Side-chain preferences of a minibinder against a PTS EIIA domain

A histidine on a strand stands out in a site otherwise built from helices and loops. It belongs to the target, a PTS EIIA type-2 domain-containing protein from unclassified Spirochaetota, of which the sequence here may be a single domain. All structures are modeled, so every effect on binding is a prediction and none is a measurement.

Target sequence: MKLAELLKPEYVKVGLEGKTKEDILQELADFLSISHPGIDKKDVFKAILEREKKGSTGVGNGLAIPHGRSPRIDGMHLIVVYDPEGKDFDAYDKKPSHLFFTAIASDDYSPHEQLEVLRIIAEIYEKTDLEKAIEKVKTPSAFYELLVAKEEEIS

Starting 90-residue minibinder: MKREEVREIAERALRKIEETGKVREELDEALREVKEAFKGEPKEKIKEAASALKFQIIVLQAGIPNEELYERLSGKIMEEAFDEFFEELD

Co-folded model of the target and the binder:
């Protein structure tokens, strides 16, 4: 599976306004609902908040991977949000999080495949210059193309 | 190739931690595996591999809905194991 199969330019955004962790999670849920017609933001918010309460998904090095599962959602859906200024997201290394890969899946979606998506995200982040290259990106379309290109580098 | 080995070491460590509950022992074993896999490399390369191991373990456990595992791995034990490893390399 490739991340590019889960992404479209419409699933990518630059900038976050939220100030608290909960505000940030709500904003991510809102964007996921807007970008994926038929998905209710309340279902997304509940799922990612419940998962976040079990332990931070701010994994460090500027990366956060908020995610969750819901019985009211079919399949697997992904958004990517880049915040140049960074947000306090309770990261493991106590540093700001800039890149938010947010995934939502049905309760019965393969846990192995959901984990594989998160692993691919980590691999791109570690094996490419994505973190540095993304600083030059100004638009969602350019950001989307960058993500596709970086995934191709490690394929 | 060596990055593939770090990922496999991380996966194995997490599986063993879930199975045994012996967090510190399994982290120390994973770090020994990294050191052996990068034997002969400069200490900075070994440090990079250990940092990658830590990152991979954190990411993999974040994808598993197991609150007890997260609490074990996000505590002082993880930091202590890796800090001691880095200090021993200096």
């Amino acid at each position: 599976m490739k991340l590019a199969e889960l992404l479209k330019p419409e699933y990518v955004k630059v900038g976050l306004e939220g100030k608290t962790k909960e505000d940030i999670l709500q904003e991510l849920a809102d964007f996921l609902s807007i970008s994926h017609p038929g998905i209710d933001k309340k279902d997304v918010f509940k799922a990612i908040l419940e998962r976040e309460k079990k332990g931070s998904t701010g994994v460090g090095n500027g990366l956060a991977i908020p995610h969750g599962r819901s019985p009211r959602i079919d399949g697997m859906h992904l958004i990517v949000v880049y915040d140049p200024e960074g947000k306090d997201f309770d990261a493991y290394d106590k540093k700001p999080s800039h890149l938010f890969f947010t995934a939502i899946a049905s309760d019965d979606y393969s846990p192995h495949e959901q984990l594989e998506v998160l692993r691919i995200i980590a691999e791109i982040y570690e094996k490419t210059d994505l973190e540095k290259a993304i600083e030059k990106v100004k638009t969602p379309s350019a950001f989307y193309e960058l993500l596709v290109a970086k995934e191709e580098e490690i394929s | 190739m060596k990055r593939e080995e770090v990922r496999e070491i991380a996966e194995r460590a997490l599986r063993k931690i879930e199975e045994t509950g012996k967090v510190r022992e399994e982290l120390d074993e994973a770090l020994r595996e990294v050191k052996e896999a990068f034997k002969g490399e400069p200490k900075e390369k070994i440090k990079e591999a250990a940092s990658a191991l830590k990152f991979q373990i954190i990411v993999l456990q974040a994808g598993i809905p197991n609150e007890e595992l997260y609490e074990r791995l996000s505590g002082k034990i993880m930091e202590e194991a890796f800090d001691e490893f880095f200090e021993e390399l200096d």

Each variant is compared with the parent sequence, the best design up to that point. Replacements and numbered positions always refer to the binder.

The starting design has no reliable pose, so its residues have no assignable partners. The first variant changes R to F at position 7, F to W at position 55 and Q to R at position 61. Predicted binding is far stronger, and this becomes the parent sequence. Binder F7 lies against target R119, while R61 grazes target Y92. Binder W55 packs against target V59, G60, N61, L63, A122 and Y125 and hydrogen-bonds to the A122 backbone. Its indole offers a broad surface and a donor that phenylalanine lacks, making it a plausible anchor, although no replacement is isolated.

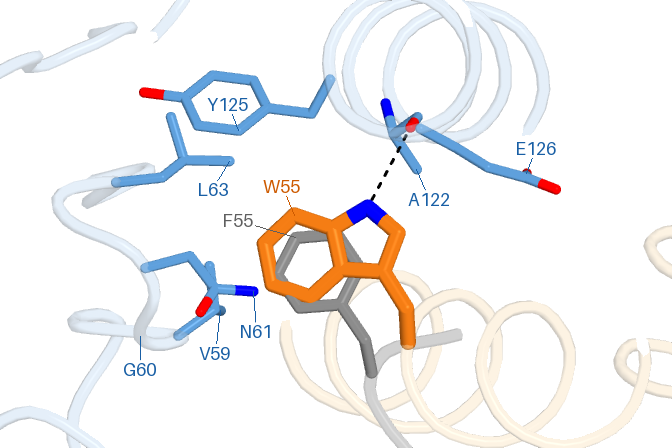
F to W at position 55 near target L63, A122 and Y125, with the old side chain gray, the new one orange and target residues blue. The close-ups each come from a single predicted structure, whose polar contacts are dashed; some don't hold up in repeat predictions, and the text doesn't count them.

The next replacements are F to D at position 7, W to S at position 55 and Q to R at position 56. They remove both aromatic contacts just described and a glutamine that brushes target R119, A122, E123 and E126. The combination is computed to be highly unfavorable. No dependable pose remains, probably because small polar residues cannot replace the buried ring surfaces.

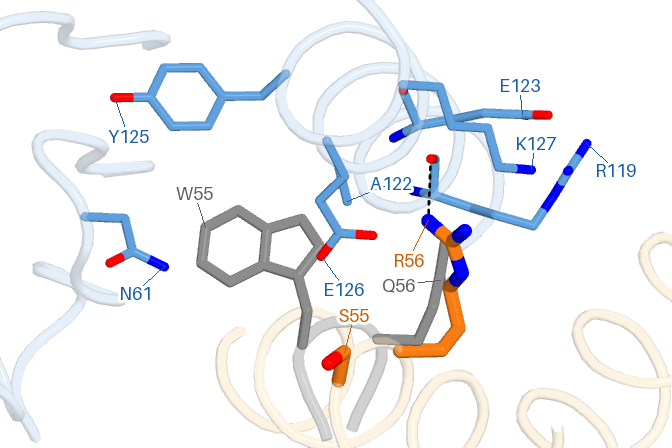
W to S at position 55 and Q to R at position 56, with target R119, A122, Y125 and E126.

Binder A52 rests on target E126, binder V59 meets target V59, L118 and A122, and binder I64 has no steady partner. Changing A to T at position 52, V to F at position 59 and I to Q at position 64 is predicted to be very harmful. The model cannot place this variant with confidence. A ring may be too bulky for the valine's space, though the other replacements could contribute.

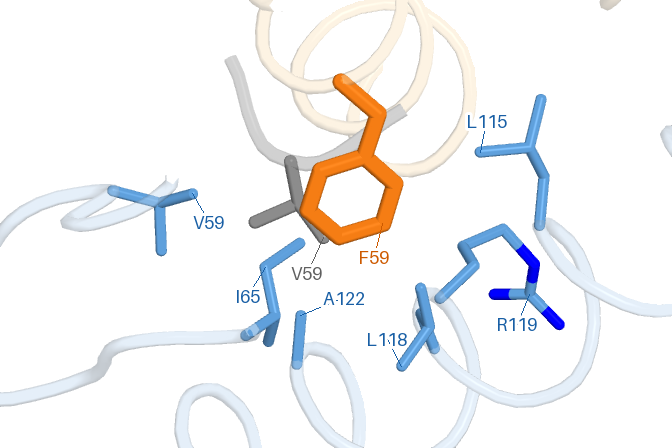
V to F at position 59, with target V59, L118 and A122.

Two binder glutamates come next: E to N at position 67, which lies against target K54, and E to K at position 79, which hydrogen-bonds to target Y92. Predicted affinity decreases sharply. The asparagine still touches target K54, the lysine has no stable contact, and binder Y70 gains contacts with target K54 and the G55 backbone. The lost hydrogen bond or added positive charge may matter, but the contacts hardly explain so large a decline.

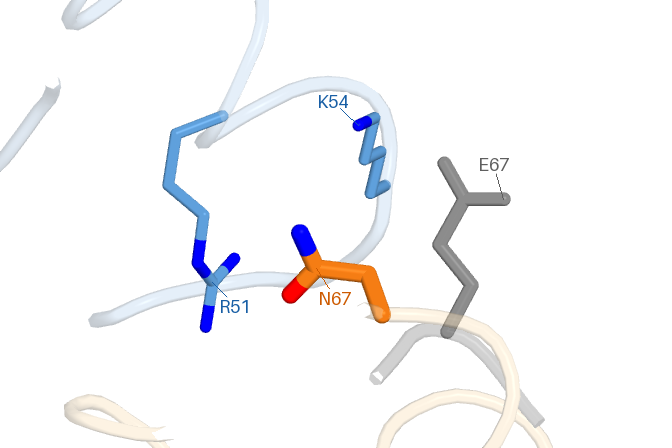
E to N at position 67, beside target R51 and K54.

Binder Y70 packs on target G55 and hydrogen-bonds to the S56 backbone, whereas binder I77 makes no lasting contact. With Y to H at position 70 and I to V at position 77, the design is expected to be a stronger binder and is carried forward. The histidine keeps target G55 and hydrogen-bonds to target R51, while binder R3 and M78 gain packing on target K127 and Y92, respectively. The smaller ring may fit this loop better, although the valine could act indirectly.

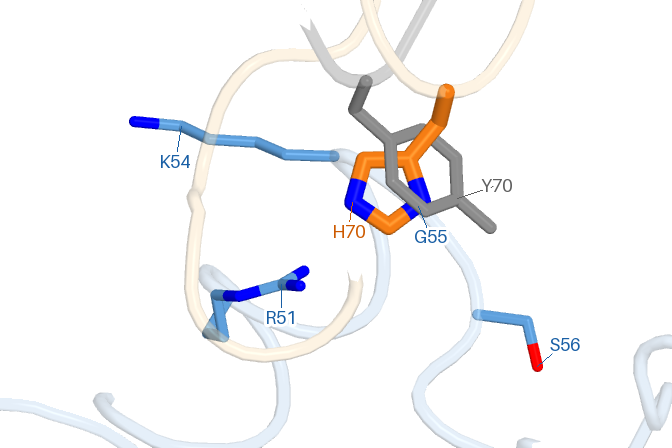
Y to H at position 70, with target R51, G55 and S56.

Another variant combines R to A at position 3, F to Y at position 7, A to L at position 62 and L to P at position 73. In the parent sequence, R3 forms a salt bridge with target E126 and lies against K127, F7 covers target R119, and L73 skims target Y92. Binder A62 touches target T57 and I65 and bonds through its backbone to target R51. Predicted binding is much weaker. No credible pose survives, perhaps because the salt bridge is gone or proline distorts the binder's loop.

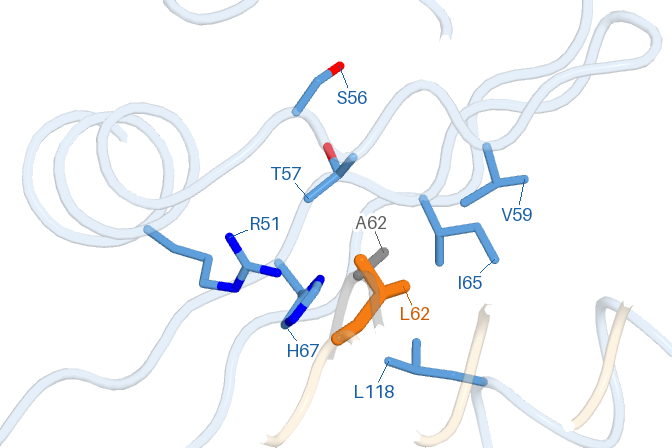
A to L at position 62, near target R51, T57 and I65.

A to L at position 62 is then paired with A to S at position 52, which barely reaches target E126, and E to P at position 67, which packs on target K54 and shares a backbone hydrogen bond with it. This set is computed to be unfavorable. The serine hydrogen-bonds to target E126, the leucine adds target V59, H67 and L118 as partners, and the proline keeps only the packing. Binder R61 and M78 leave target Y92, and binder G63 loses its backbone bond to target Q114, suggesting that the added bulk shifts neighboring residues.

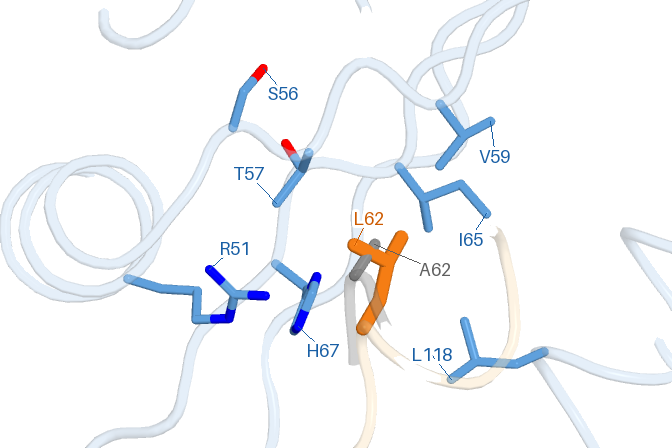
A to L at position 62, among target V59, I65, H67 and L118.

A related variant retains the alanine at position 62. It repeats A to S at position 52 and E to P at position 67, beside target E126 and K54, and adds E to A at position 48, which has no steady partner. Predicted affinity increases, and all three replacements enter the parent sequence. The serine again bonds to target E126, which binder W55 now also touches, and the proline rests on target K54. The previous decline therefore seems to reflect the leucine in that setting, the absence of A48, or both.

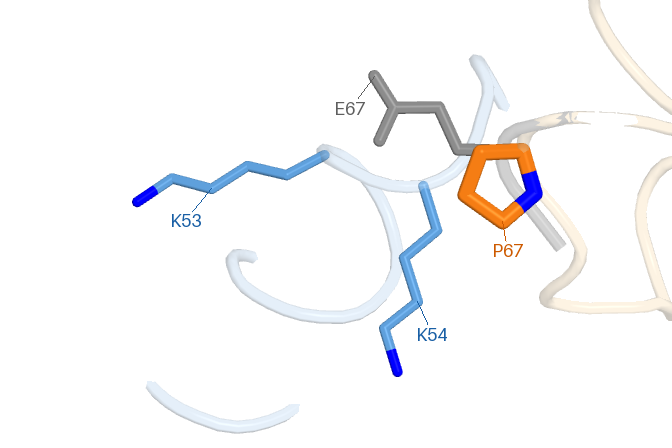
E to P at position 67, beside target K53 and K54.

Binder V59 now contacts target V59 and A122, R61 contacts target Y92, A62 contacts target R51 and I65, and E79 has no regular partner. The replacements are V to N at position 59, R to L at position 61, A to T at position 62 and E to Y at position 79. The result is expected to be a far weaker binder. Its pose is undetermined, and polar groups facing a nonpolar patch are one likely cause.

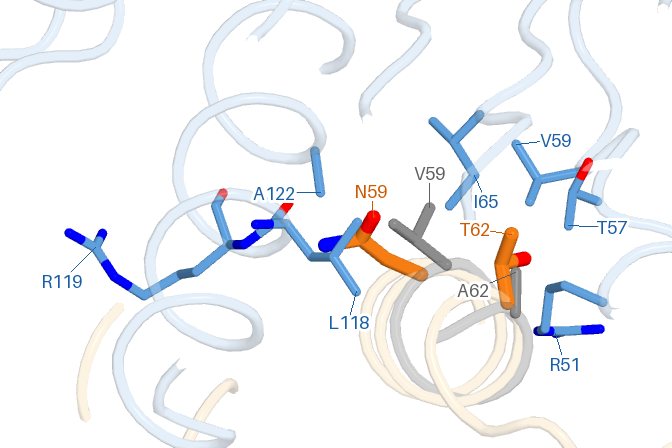
A to T at position 62 and V to N at position 59, laid onto the parent's pose near target V59, I65 and A122.

A to L at position 62, facing target R51 and I65, returns with N to K at position 66, which grazes target K54, and K to E at position 76, which lacks a stable contact. The set is predicted to be harmless, but it offers no clear gain and is not kept. The leucine reaches target T57, V59 and H67, while neither new charged residue finds a partner. Binder R61 and G63 again lose target Y92 and Q114, possibly offsetting the extra packing.

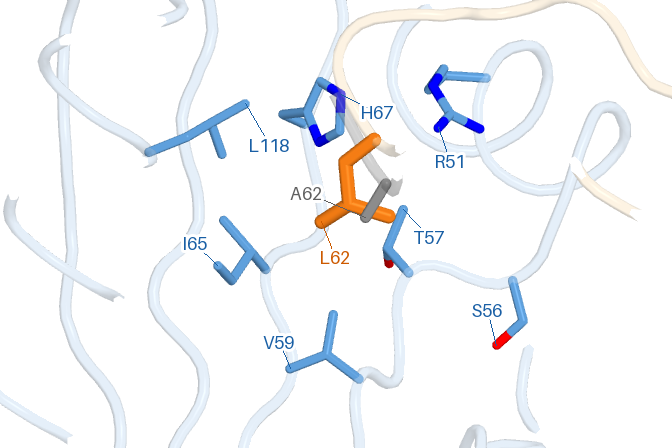
A to L at position 62, with target T57, V59, I65 and H67.

The same replacements at positions 62 and 66 are next joined by Q to N at position 56 and G to A at position 63. The glutamine lightly touches target R119, A122, E123 and E126, and the glycine's backbone bonds to target Q114. The variant is computed to be favorable and becomes the parent sequence. Binder L62 packs on target T57, V59, I65, H67 and L118, with backbone bonds to target R51 and H67. Binder A63 brushes target L115 and L118, and N56 brushes only target R119. Binder R3 and E4 gain salt bridges to target E116 and R119, and S51 bonds to target E126, although W55 loses target V59 and its bond to A122. Leucine's value apparently depends on the accompanying replacements, with alanine perhaps steadying the helix.

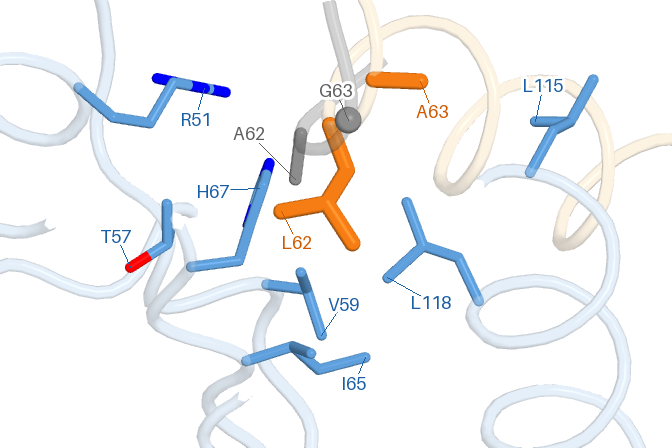
A to L at position 62 and G to A at position 63, with target I65, H67, L115 and L118.

S to E at position 51 alters the serine bonded to target E126, and L to Q at position 60 alters a leucine lying on target L115. Predicted binding is weaker. The glutamine keeps its partner, but the glutamate has none, and binder S52 loses target E126 while R3 loses target E116. Repulsion between the glutamates and a poorer nonpolar match are both plausible.

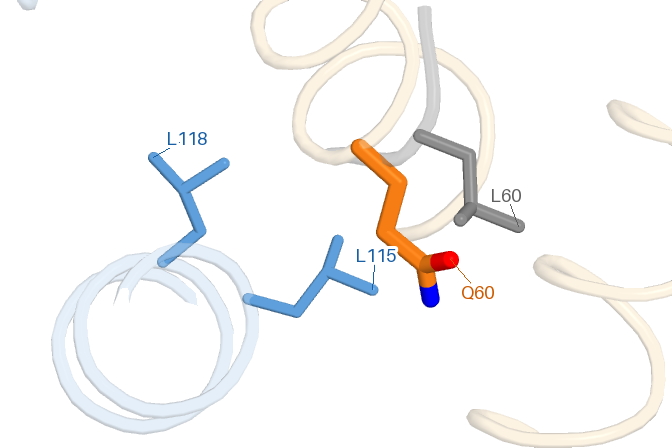
L to Q at position 60, beside target L115 and L118.

The following variant has S to Y at position 52, whose backbone bonds to target E126, L to E at position 62, nestled by target I65 and L118, and K to D at position 66, just touching target K54. Predicted affinity decreases steeply. No pose can be trusted, consistent with the cost of burying a carboxylate among nonpolar side chains, though the tyrosine may also crowd the interface.

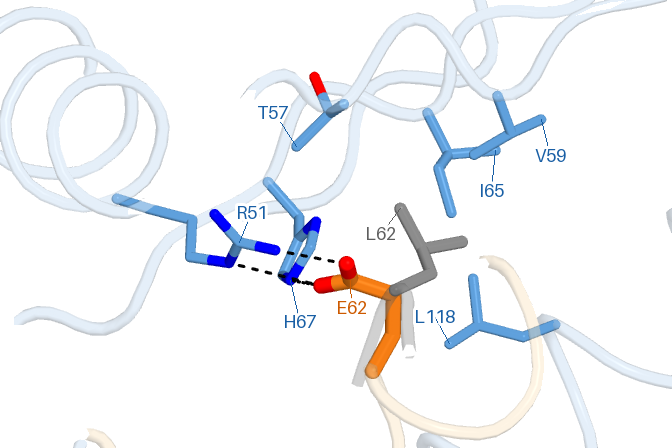
L to E at position 62, among target V59, I65, H67 and L118.

Binder E4 pairs with target R119, I58 packs on target V59, and binder V59 lies against target L118 and R119. Replacing them, E to Q at position 4, I to M at position 58 and V to P at position 59, is predicted to be severely harmful. The binder has no settled placement. Proline probably disrupts the main interface helix, and glutamine cannot sustain a salt bridge.

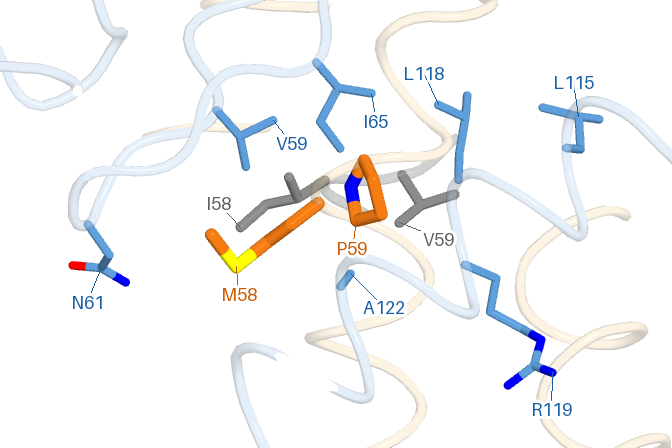
V to P at position 59 and I to M at position 58, with target V59, L118 and R119.

I to Q at position 58 is combined with I to V at position 64 and P to T at position 67, where the old residues touch target V59, R51 (lightly) and K54, respectively. The outcome is computed to be strongly unfavorable. The threonine keeps target K54, but the glutamine only grazes target V59 and Y92, and the valine loses contact. The salt bridges of binder R3 and E4 to target E116 and R119 also vanish, suggesting that looser packing shifts the whole binder.

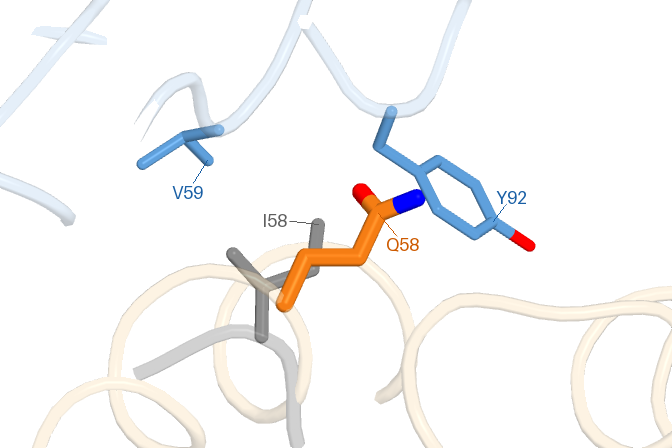
I to Q at position 58, with target V59 and Y92.

V to F at position 59, against target L118 and R119, is revisited with A to K at position 48 and G to I at position 75, which barely reach target E126 and Y92. The design is expected to be a much weaker binder. The ring meets target V59, L63, I65, I121 and A122, the isoleucine packs on target Y92, and the lysine finds no partner. Binder R3 loses target E116 and F7 loses target L115, so the added bulk may displace the first helix.

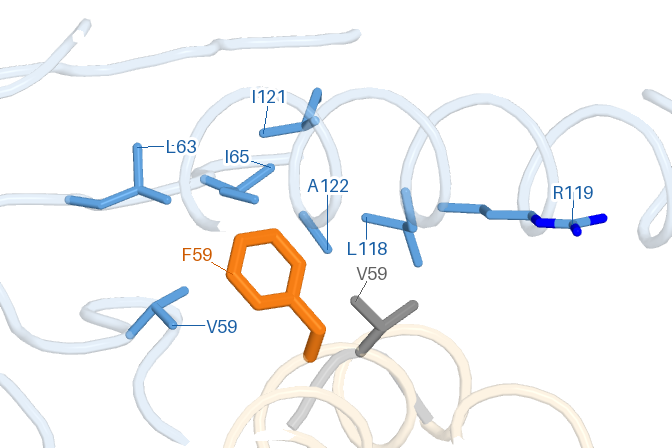
V to F at position 59, among target L63, I65, I121 and A122.

A further variant changes E to T at position 4, F to K at position 7, V to I at position 59 and L to Y at position 60. All four old residues touch target R119 or L115, with the valine also on target L118. Predicted binding is far weaker. The isoleucine keeps its partners and adds target A122, but the threonine and tyrosine lose contact, and the lysine sits near target R119. Charge repulsion and lost packing are likelier causes than the conservative isoleucine.

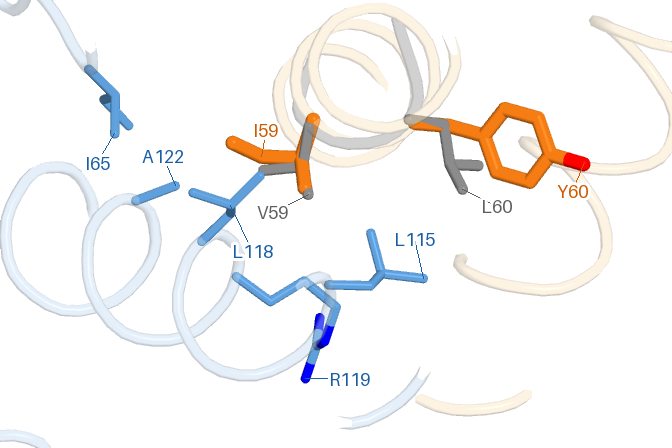
V to I at position 59 and L to Y at position 60, with target L115, L118 and R119.

The best design overall is the parent sequence that introduced N56, L62, A63 and K66. Its modeled interface is confident, and its predicted binding is far stronger than that of the start.

Final sequence: MKREEVFEIAERALRKIEETGKVREELDEALREVKEAFKGEPKEKIKAAASSLKWNIIVLRLAIPKPELHERLSGKVMEEAFDEFFEELD

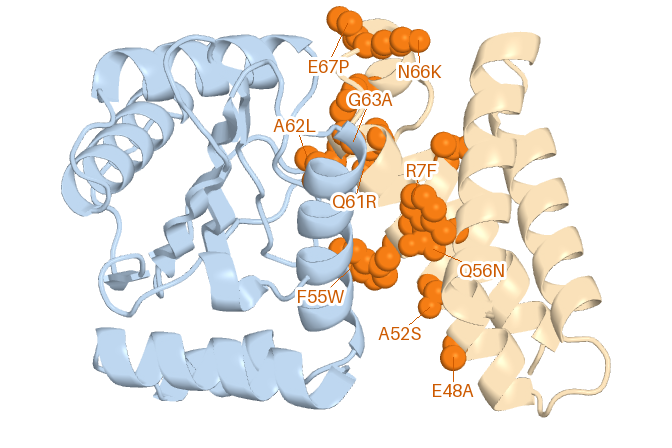
The final complex, with the target pale blue, the binder pale orange and side chains that differ from the start as orange spheres.

The predictions favor an interface centered on the binder's third helix, with tryptophan at position 55 against target L63, A122 and Y125 and compact nonpolar residues at positions 58 to 60 against target V59, L118 and L115. Leucine at position 62 suits the patch around target I65 and H67, but improves the design only in the company of N56, A63 and K66. At the edges, they favor serines at positions 51 and 52 by target E126, arginine at position 61 and histidine at position 70 by target Y92, and proline at position 67 by target K54. The first helix contributes arginine at position 3 for target E116 and E123, glutamate at position 4 for target R119, and phenylalanine at position 7 over target L115 and R119.

Because the replacements come in groups, the cautions are inferences. The models disfavor polar or charged side chains in the nonpolar center, a ring or proline at position 59, and like charges facing target R119 or E126. Added packing appears worthwhile only when the surrounding contacts can accommodate it.